# A minibinder against a Marinobacter RNA 2',3'-cyclic phosphodiesterase

The target was RNA 2',3'-cyclic phosphodiesterase from Marinobacter.

Target sequence: MRLFIGLELPAAIKTQVLATHMPLAHARWQTDEQLHLTLNFLGNVPDNDCAGIERLVQTFGLGHFNLTLTGAGHFRHRAIWLGAQPESPLRRLHERLTDALVPLGIGPDTRPFRPHVTVARLGKGAEATPYLEAWSHFRSAPFPVNRISLFASTPGAGGSRYDIIARSGS

Starting binder sequence: MEEEYREVADELARRTGVRISAEELREWVAEDPDFATEVDRSGPETAKELIRQAARDWADGALRR

Predicted starting complex, target first:
């Protein structure tokens, strides 16, 4: 099963993000159901190991802090995203989860942690610049982070489908 | 994983006429580091489906103008 740990976004925040969609050639815009903020990507997890990860997520203690989605960026030719602030509590959460996943057989990701919400996937020849110019000053309403979720990812023709299989505090 | 890239590239060419080498498709996947990690941590069939998503995105502009 392909798993990651991340944040569900409140419905009002998703509405604000969806309102940034614009006509842009060769962009595949993420739907309401696809919007999320990834904390830790776990990869393909054998079914026998899934229960341990579910328990980790369900019992994971986290404090409360507020996030704001702000700023627009891109991964060169592949994706457009919105940033999140403050980054330091997200980075601490990512690091705590990374450490907690090691005994469960999930190795650390060596890439830099860059908290973001992907809003579009881009095709060959797509230009991110119009979105960046329109939305570089984007700022969502602040929202609380008081829960993490375990997502299962299923690839498909219109992009991946994400299912919640565990939540913290449950 | 090189075989999965080759198979998807050949599949794209057969179905659509759009040509991308296995190496170019791998570089295209690598442009999104999170996506590339998903591919690398997947089994062969799941990796192929993810690579197909990337290949469809690549081809979208060339075919759907």
């Amino acid at each position: 099963m392909r798993l990651f740990i991340g944040l569900e976004l409140p419905a009002a925040i998703k509405t604000q993000v969806l309102a940034t969609h614009m006509p842009l050639a060769h962009a595949r815009w993420q739907t309401d159901e696809q919007l999320h903020l990834t904390l830790n990507f776990l990869g393909n997890v054998p079914d026998n190991d899934c229960a341990g990860i579910e328990r980790l997520v369900q019992t994971f203690g986290l404090g409360h802090f507020n996030l704001t989605l702000t700023g627009a960026g891109h991964f060169r030719h592949r994706a457009i995203w919105l940033g999140a602030q403050p980054e330091s509590p997200l980075r601490r959460l990512h690091e705590r989860l990374t450490d907690a996943l090691v005994p469960l057989g999930i190795g650390p990701d060596t890439r830099p942690f860059r908290p973001h919400v992907t809003v579009a996937r881009l095709g060959k020849g797509a230009e991110a610049t119009p979105y960046l110019e329109a939305w570089s000053h984007f700022r969502s309403a602040p929202f609380p982070v008081n829960r993490i979720s375990l997502f299962a990812s299923t690839p498909g023709a219109g992009g991946s489908r994400y299912d919640i299989i565990a939540r913290s505090g449950s | 994983m090189e075989e999965e890239y080759r198979e998807v590239a050949d599949e794209l060419a057969r179905r659509t006429g759009v040509r991308i080498s296995a190496e170019e498709l791998r570089e295209w996947v690598a442009e999104d580091p999170d996506f590339a990690t998903e591919v690398d941590r997947s089994g062969p069939e799941t990796a192929k489906e993810l690579i197909r998503q990337a290949a469809r995105d690549w081809a979208d502009g060339a075919l759907r103008r």

All structures and changes in binding described here were computed, and none was checked by measurement.

## Positions facing the target's arginines

The first step applied D32→F + W58→Q to the starting binder. Its loop residue D32 lay against target R78 and formed a salt bridge with R121, while W58, in helix 4, rested on target K124. For this variant, predicted affinity declined. No reliable pose emerged; losing either the charge pair or the aromatic surface could have been responsible.

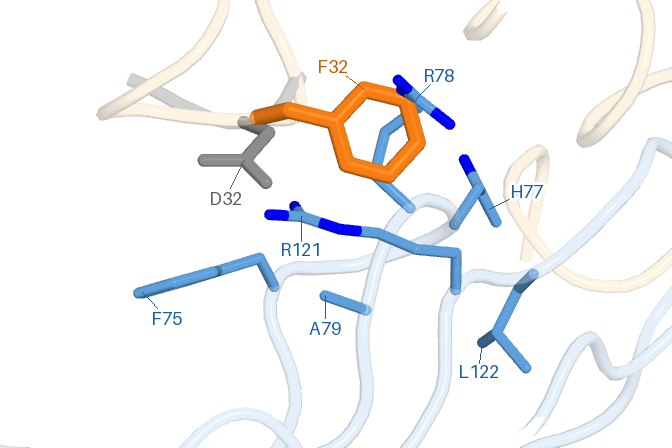
D32→F overlaid on the baseline pose near target R78 and R121, with the old side chain gray, the new one orange and target residues blue. Each close-up shows one of several predicted models, with close polar atoms joined by dashes; the description keeps to bonds found in a majority of the models.

Next came E31→W + E38→L + E49→I. Binder E31, in helix 2, touched target R76 and R78; E38, in helix 3, paired with R2 and touched F41; and E49, in helix 4, met P155. Together, the edits were a setback for predicted binding. The model could not place the variant with confidence, perhaps because three acids had been withdrawn from an arginine-rich site.

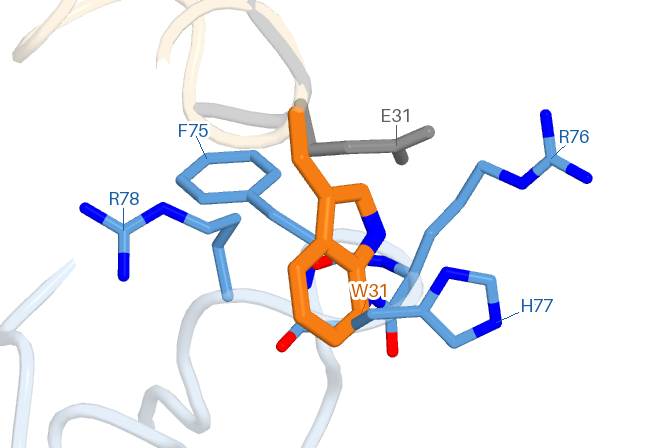
E31→W overlaid on the baseline pose beside target R76, H77 and R78.

E31→K + L50→R replaced the same glutamate and a helix 4 leucine that lay on target R2 and P155. The computed result was a regression from the baseline, with no dependable pose. Both edits put positive charge beside target arginines, making repulsion a plausible cause.

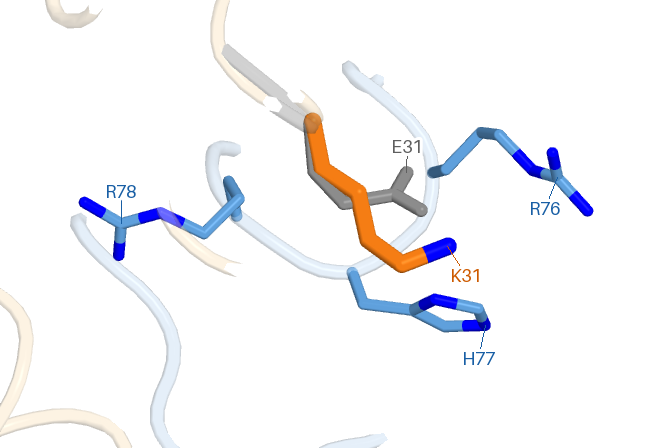
E31→K overlaid on the baseline pose near target R76 and R78.

E38→L + D57→W removed the binder's salt bridge to target R2 and those from D57, in helix 4, to target R28 and R78. Predicted affinity fell, and the binding geometry was uncertain. Nonpolar side chains probably could not replace these charge pairs. The starting design remained the baseline.

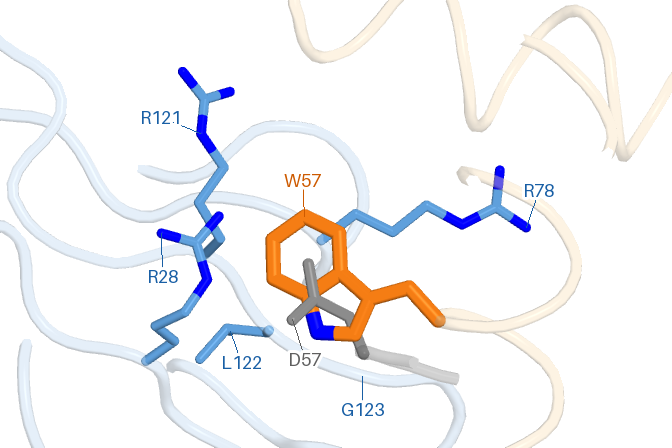
D57→W among target R28, R78 and R121.

## The ends of helices 3 and 4

G61→S added a side chain late in helix 4, where glycine only grazed target H26 and K124. The edit was neutral for predicted binding and was not kept. Serine lay against H26 and hydrogen-bonded to the K124 backbone, without evident benefit in this background.

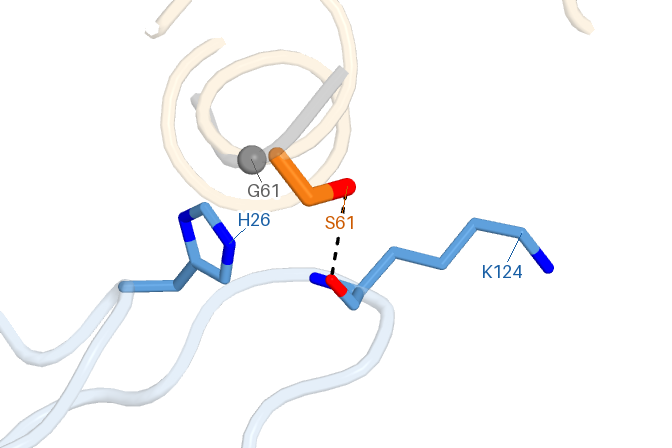
G61→S beside target H26 and K124.

The following step combined S42→L + G61→S. Binder S42, in helix 3, had only marginal contact with target R2 and N44. The prediction was a large improvement, and this design became the baseline. S61 now touched target G123, and binder W28 lost contact with H77, G123 and K124, but L42 found no steady partner, so the contacts did not explain the gain. Since G61→S alone had been neutral, the leucine appeared decisive, by itself or with the serine.

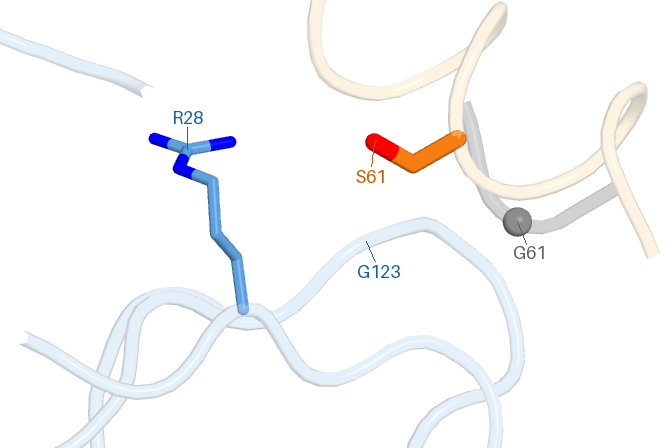
G61→S near target R28 and G123, with the previous binder overlaid on the new pose.

R41→K altered a helix 3 arginine that hydrogen-bonded to the backbone of target F41, L42 and G107. Modelled affinity improved, and the edit was carried forward. Lysine kept the G107 bond, lay along target F41 and L42, and formed a salt bridge with D109, while binder D34 gained a hydrogen bond to target H116. The compact amine may have been better placed to reach this acidic residue.

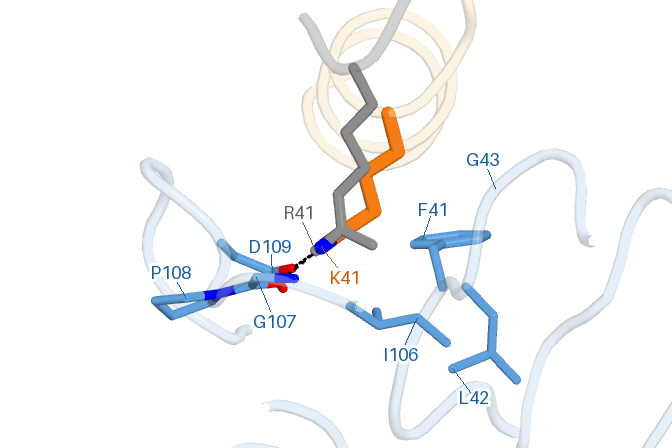
R41→K between target F41 and the G107–D109 loop.

## Helix 3 and its neighbours

In P33→L + A36→W + T46→Y, the binder's helix 3 residues P33 and A36 had rested on target F75 and R111 respectively, and T46, in helix 4, had brushed N44. The combination was a large setback for predicted binding. No trustworthy pose was found; all three replacements were bulkier, and any might have crowded the interface.

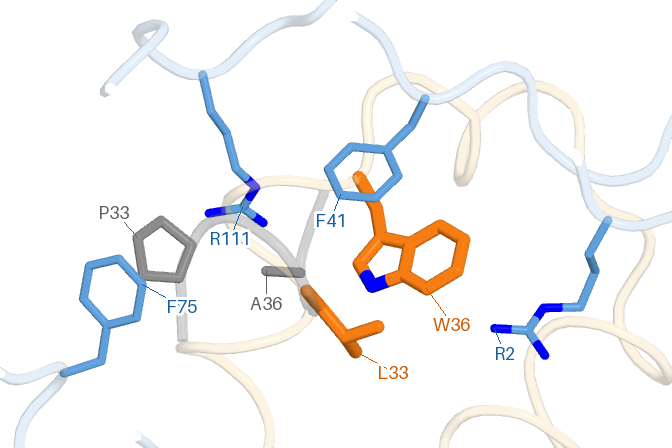
P33→L + A36→W overlaid on the baseline pose near target F75 and R111.

F35→E + D40→R + W58→Y followed. In helix 3, binder F35 scarcely reached target R78 and D40 paired with R111; W58 lay on target G123 and K124, with a backbone hydrogen bond to the latter. The computed outcome was a steep regression, and placement was unresolved. Reversing the charge opposite R111 was a likely contributor, although it was not tested alone.

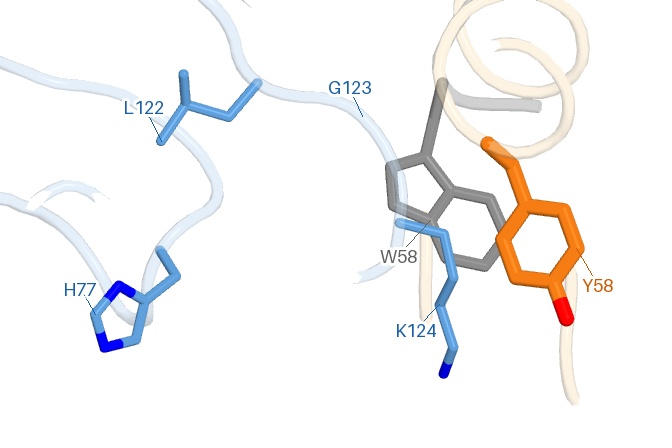
W58→Y beside target L122, G123 and K124.

L42→K changed the binder leucine that by now rested on target G43 and N44. Predicted affinity dropped sharply, leaving no convincing pose. Lysine probably gave up nonpolar packing while bringing positive charge near target R2.

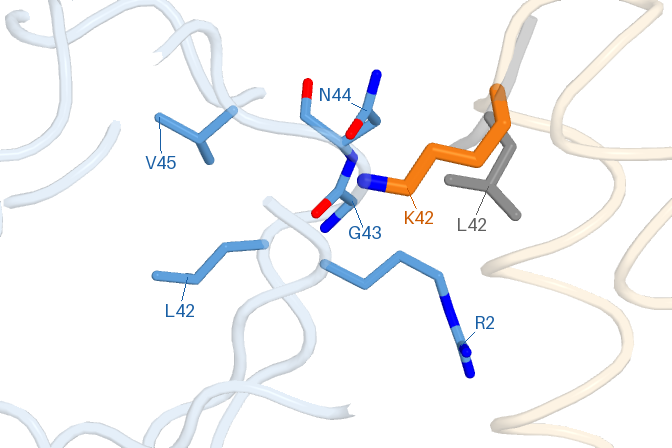
L42→K overlaid on the baseline pose near target R2, G43 and N44.

E31→M + F35→D + E38→Q revisited binder E31, then touching target R76; F35, at the edge of R78; and E38, still engaging R2 and F41. The set improved predicted binding and became the baseline. M31 lay against R76 and R78, D35 formed salt bridges with R78 and R121, and Q38 kept F41 but lost the R2 pairing. Binder W28 also settled against target L122, G123 and K124. The new charge pairs offered a plausible explanation, but no single edit could be credited, and a similar acid at position 35 had not rescued the earlier combination.

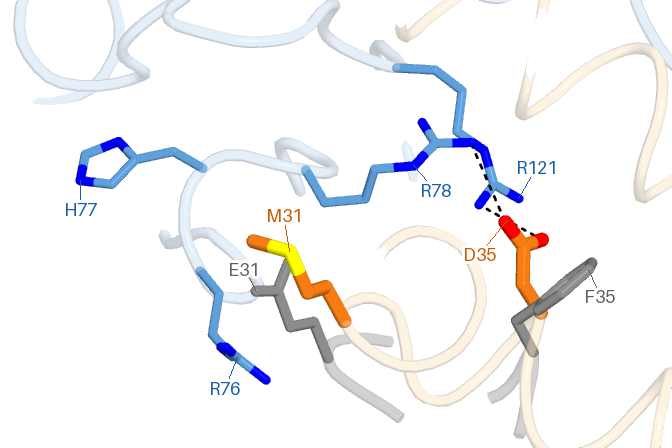
E31→M + F35→D facing target R76, R78 and R121.

## Contacts along helices 4 and 3

Q53→K replaced a helix 4 glutamine that leaned on target R28. Against the baseline, the predicted regression was large, and the model gave no secure pose. Repulsion between lysine and R28 was the simplest interpretation.

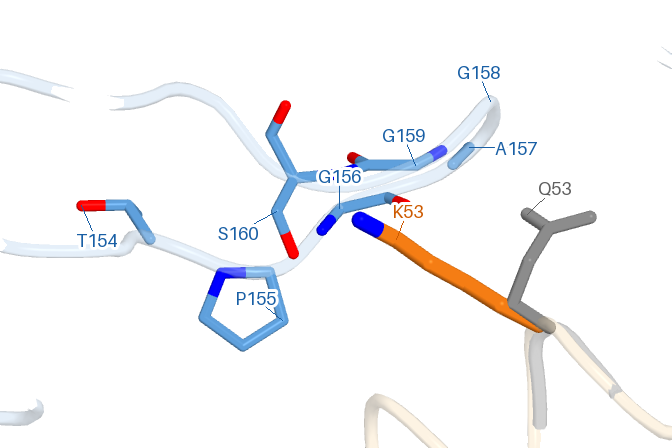
Q53→K overlaid on the baseline pose beside target residues T154 to S160.

S61→A removed the hydroxyl from a binder serine that touched target H26 and hydrogen-bonded to the K124 backbone. Computed affinity declined. Alanine lost the bond and barely reached H26, suggesting that serine's contacts mattered in this baseline, although they had offered no advantage over glycine in the starting design.

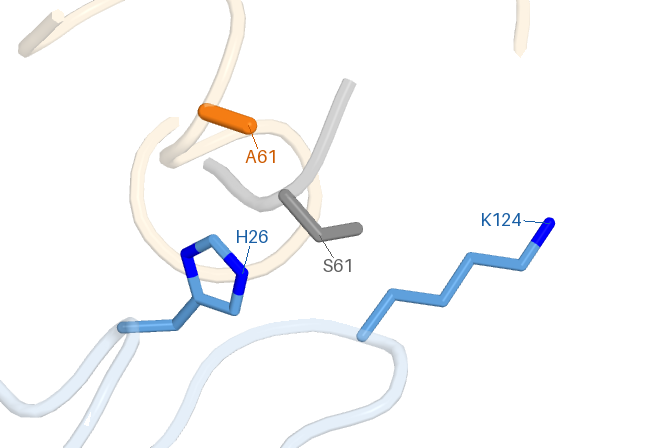
S61→A beside target H26 and K124.

P33→D + L42→F + E49→M altered binder residues resting, respectively, on target F75, on R2, G43 and N44, and on P155. This was a severe setback for predicted binding. Without a credible pose the cause remained open; an acid against F75 or a ring in the leucine's place may have fitted poorly.

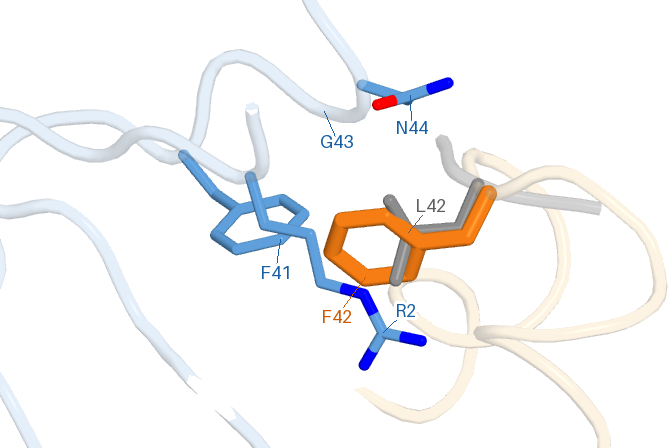
L42→F overlaid on the baseline pose near target R2, G43 and N44.

D40→E + Q53→E lengthened the binder acid paired with target R111 and added a charge to the residue touching R28. The pair was predicted to improve on the baseline and was retained. E40 kept its salt bridge and gained a hydrogen bond to target T110, while E53 formed a salt bridge with R28 and a hydrogen bond to the S160 backbone. Either could have helped, and the contrast with Q53→K was consistent with a preference for negative charge near R28.

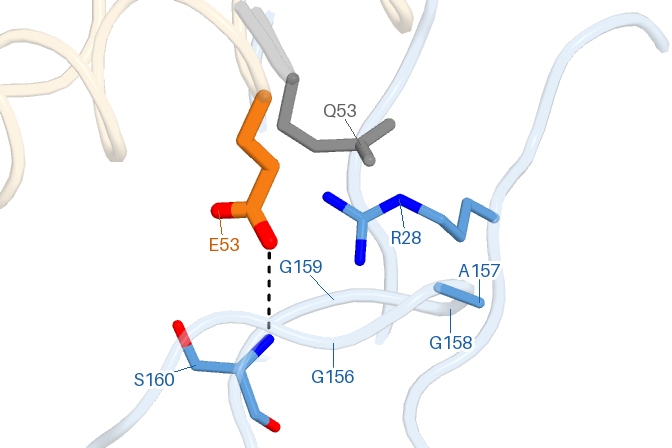
Q53→E near target R28 and S160.

D34→E + K41→V changed two helix 3 residues that touched target F41. Binder D34 also hydrogen-bonded to H116, and K41 engaged D109 and the G107 backbone. Predicted affinity fell steeply. E34 only skimmed target R114 and H116, V41 made no lasting contact, and binder E40 lost its salt bridge to R111. Valine could neither reach as far as lysine nor pair with an acid, but the longer glutamate may have shared responsibility.

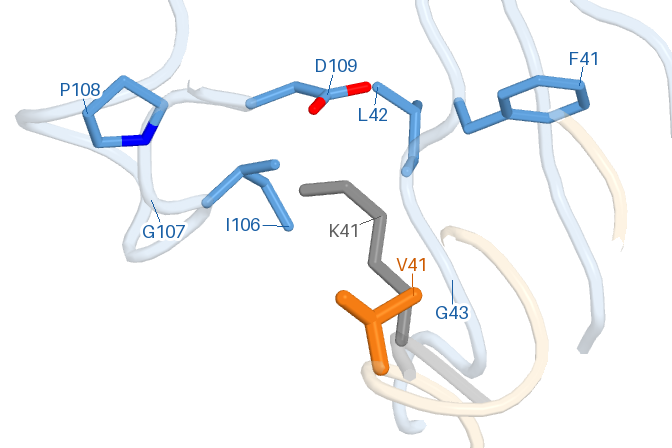
D34→E + K41→V, shown at binder position 41 beside target F41, G107 and D109.

## The assembled interface

The best design carried E31→M + F35→D + E38→Q + D40→E + R41→K + S42→L + Q53→E + G61→S. It was predicted to bind far better than the starting design, with a confidently modelled interface.

Final binder sequence: MEEEYREVADELARRTGVRISAEELREWVAMDPDDATQVEKLGPETAKELIREAARDWADSALRR

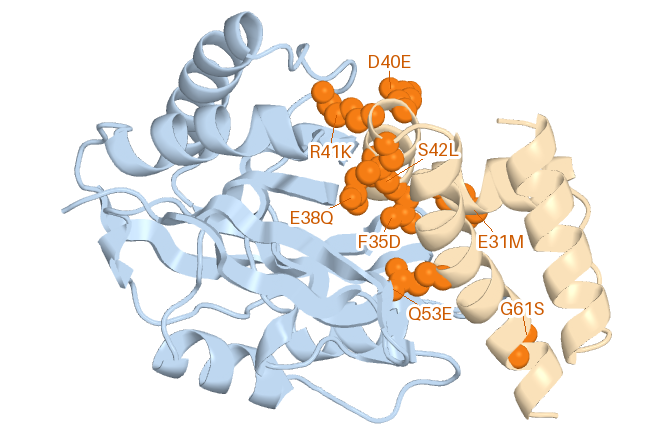
The final complex, with the target pale blue, the binder pale orange and side chains that differ from the start shown as orange spheres.

The predictions favored acidic side chains facing the target's arginines: binder D32 and D35 at R121, E40 at R111, E53 at R28, and D57 at R28 and R78. Positive charge was favored at binder position 41, where lysine reached target D109 and outperformed arginine. The single-position evidence was clearest for that lysine, for leucine at 42 against target R2, G43 and N44, and for serine over alanine at 61, beside target H26 and K124.

The remaining packing came largely from binder W28, M31 and W58 along target R76, R78 and L122 to K124, with P33 on F75 and D34, T37 and Q38 around F41. Not every acid was needed, since methionine at 31 and glutamine at 38 were accommodated. The predictions argued most directly against lysine at binder positions 42 and 53. Less certainly, because these edits came in groups, they disfavored positive charge at 31, 40 and 50, aromatic replacements for D32 or D57, added bulk at 33, 36, 42 and 46, and a short nonpolar residue at 41.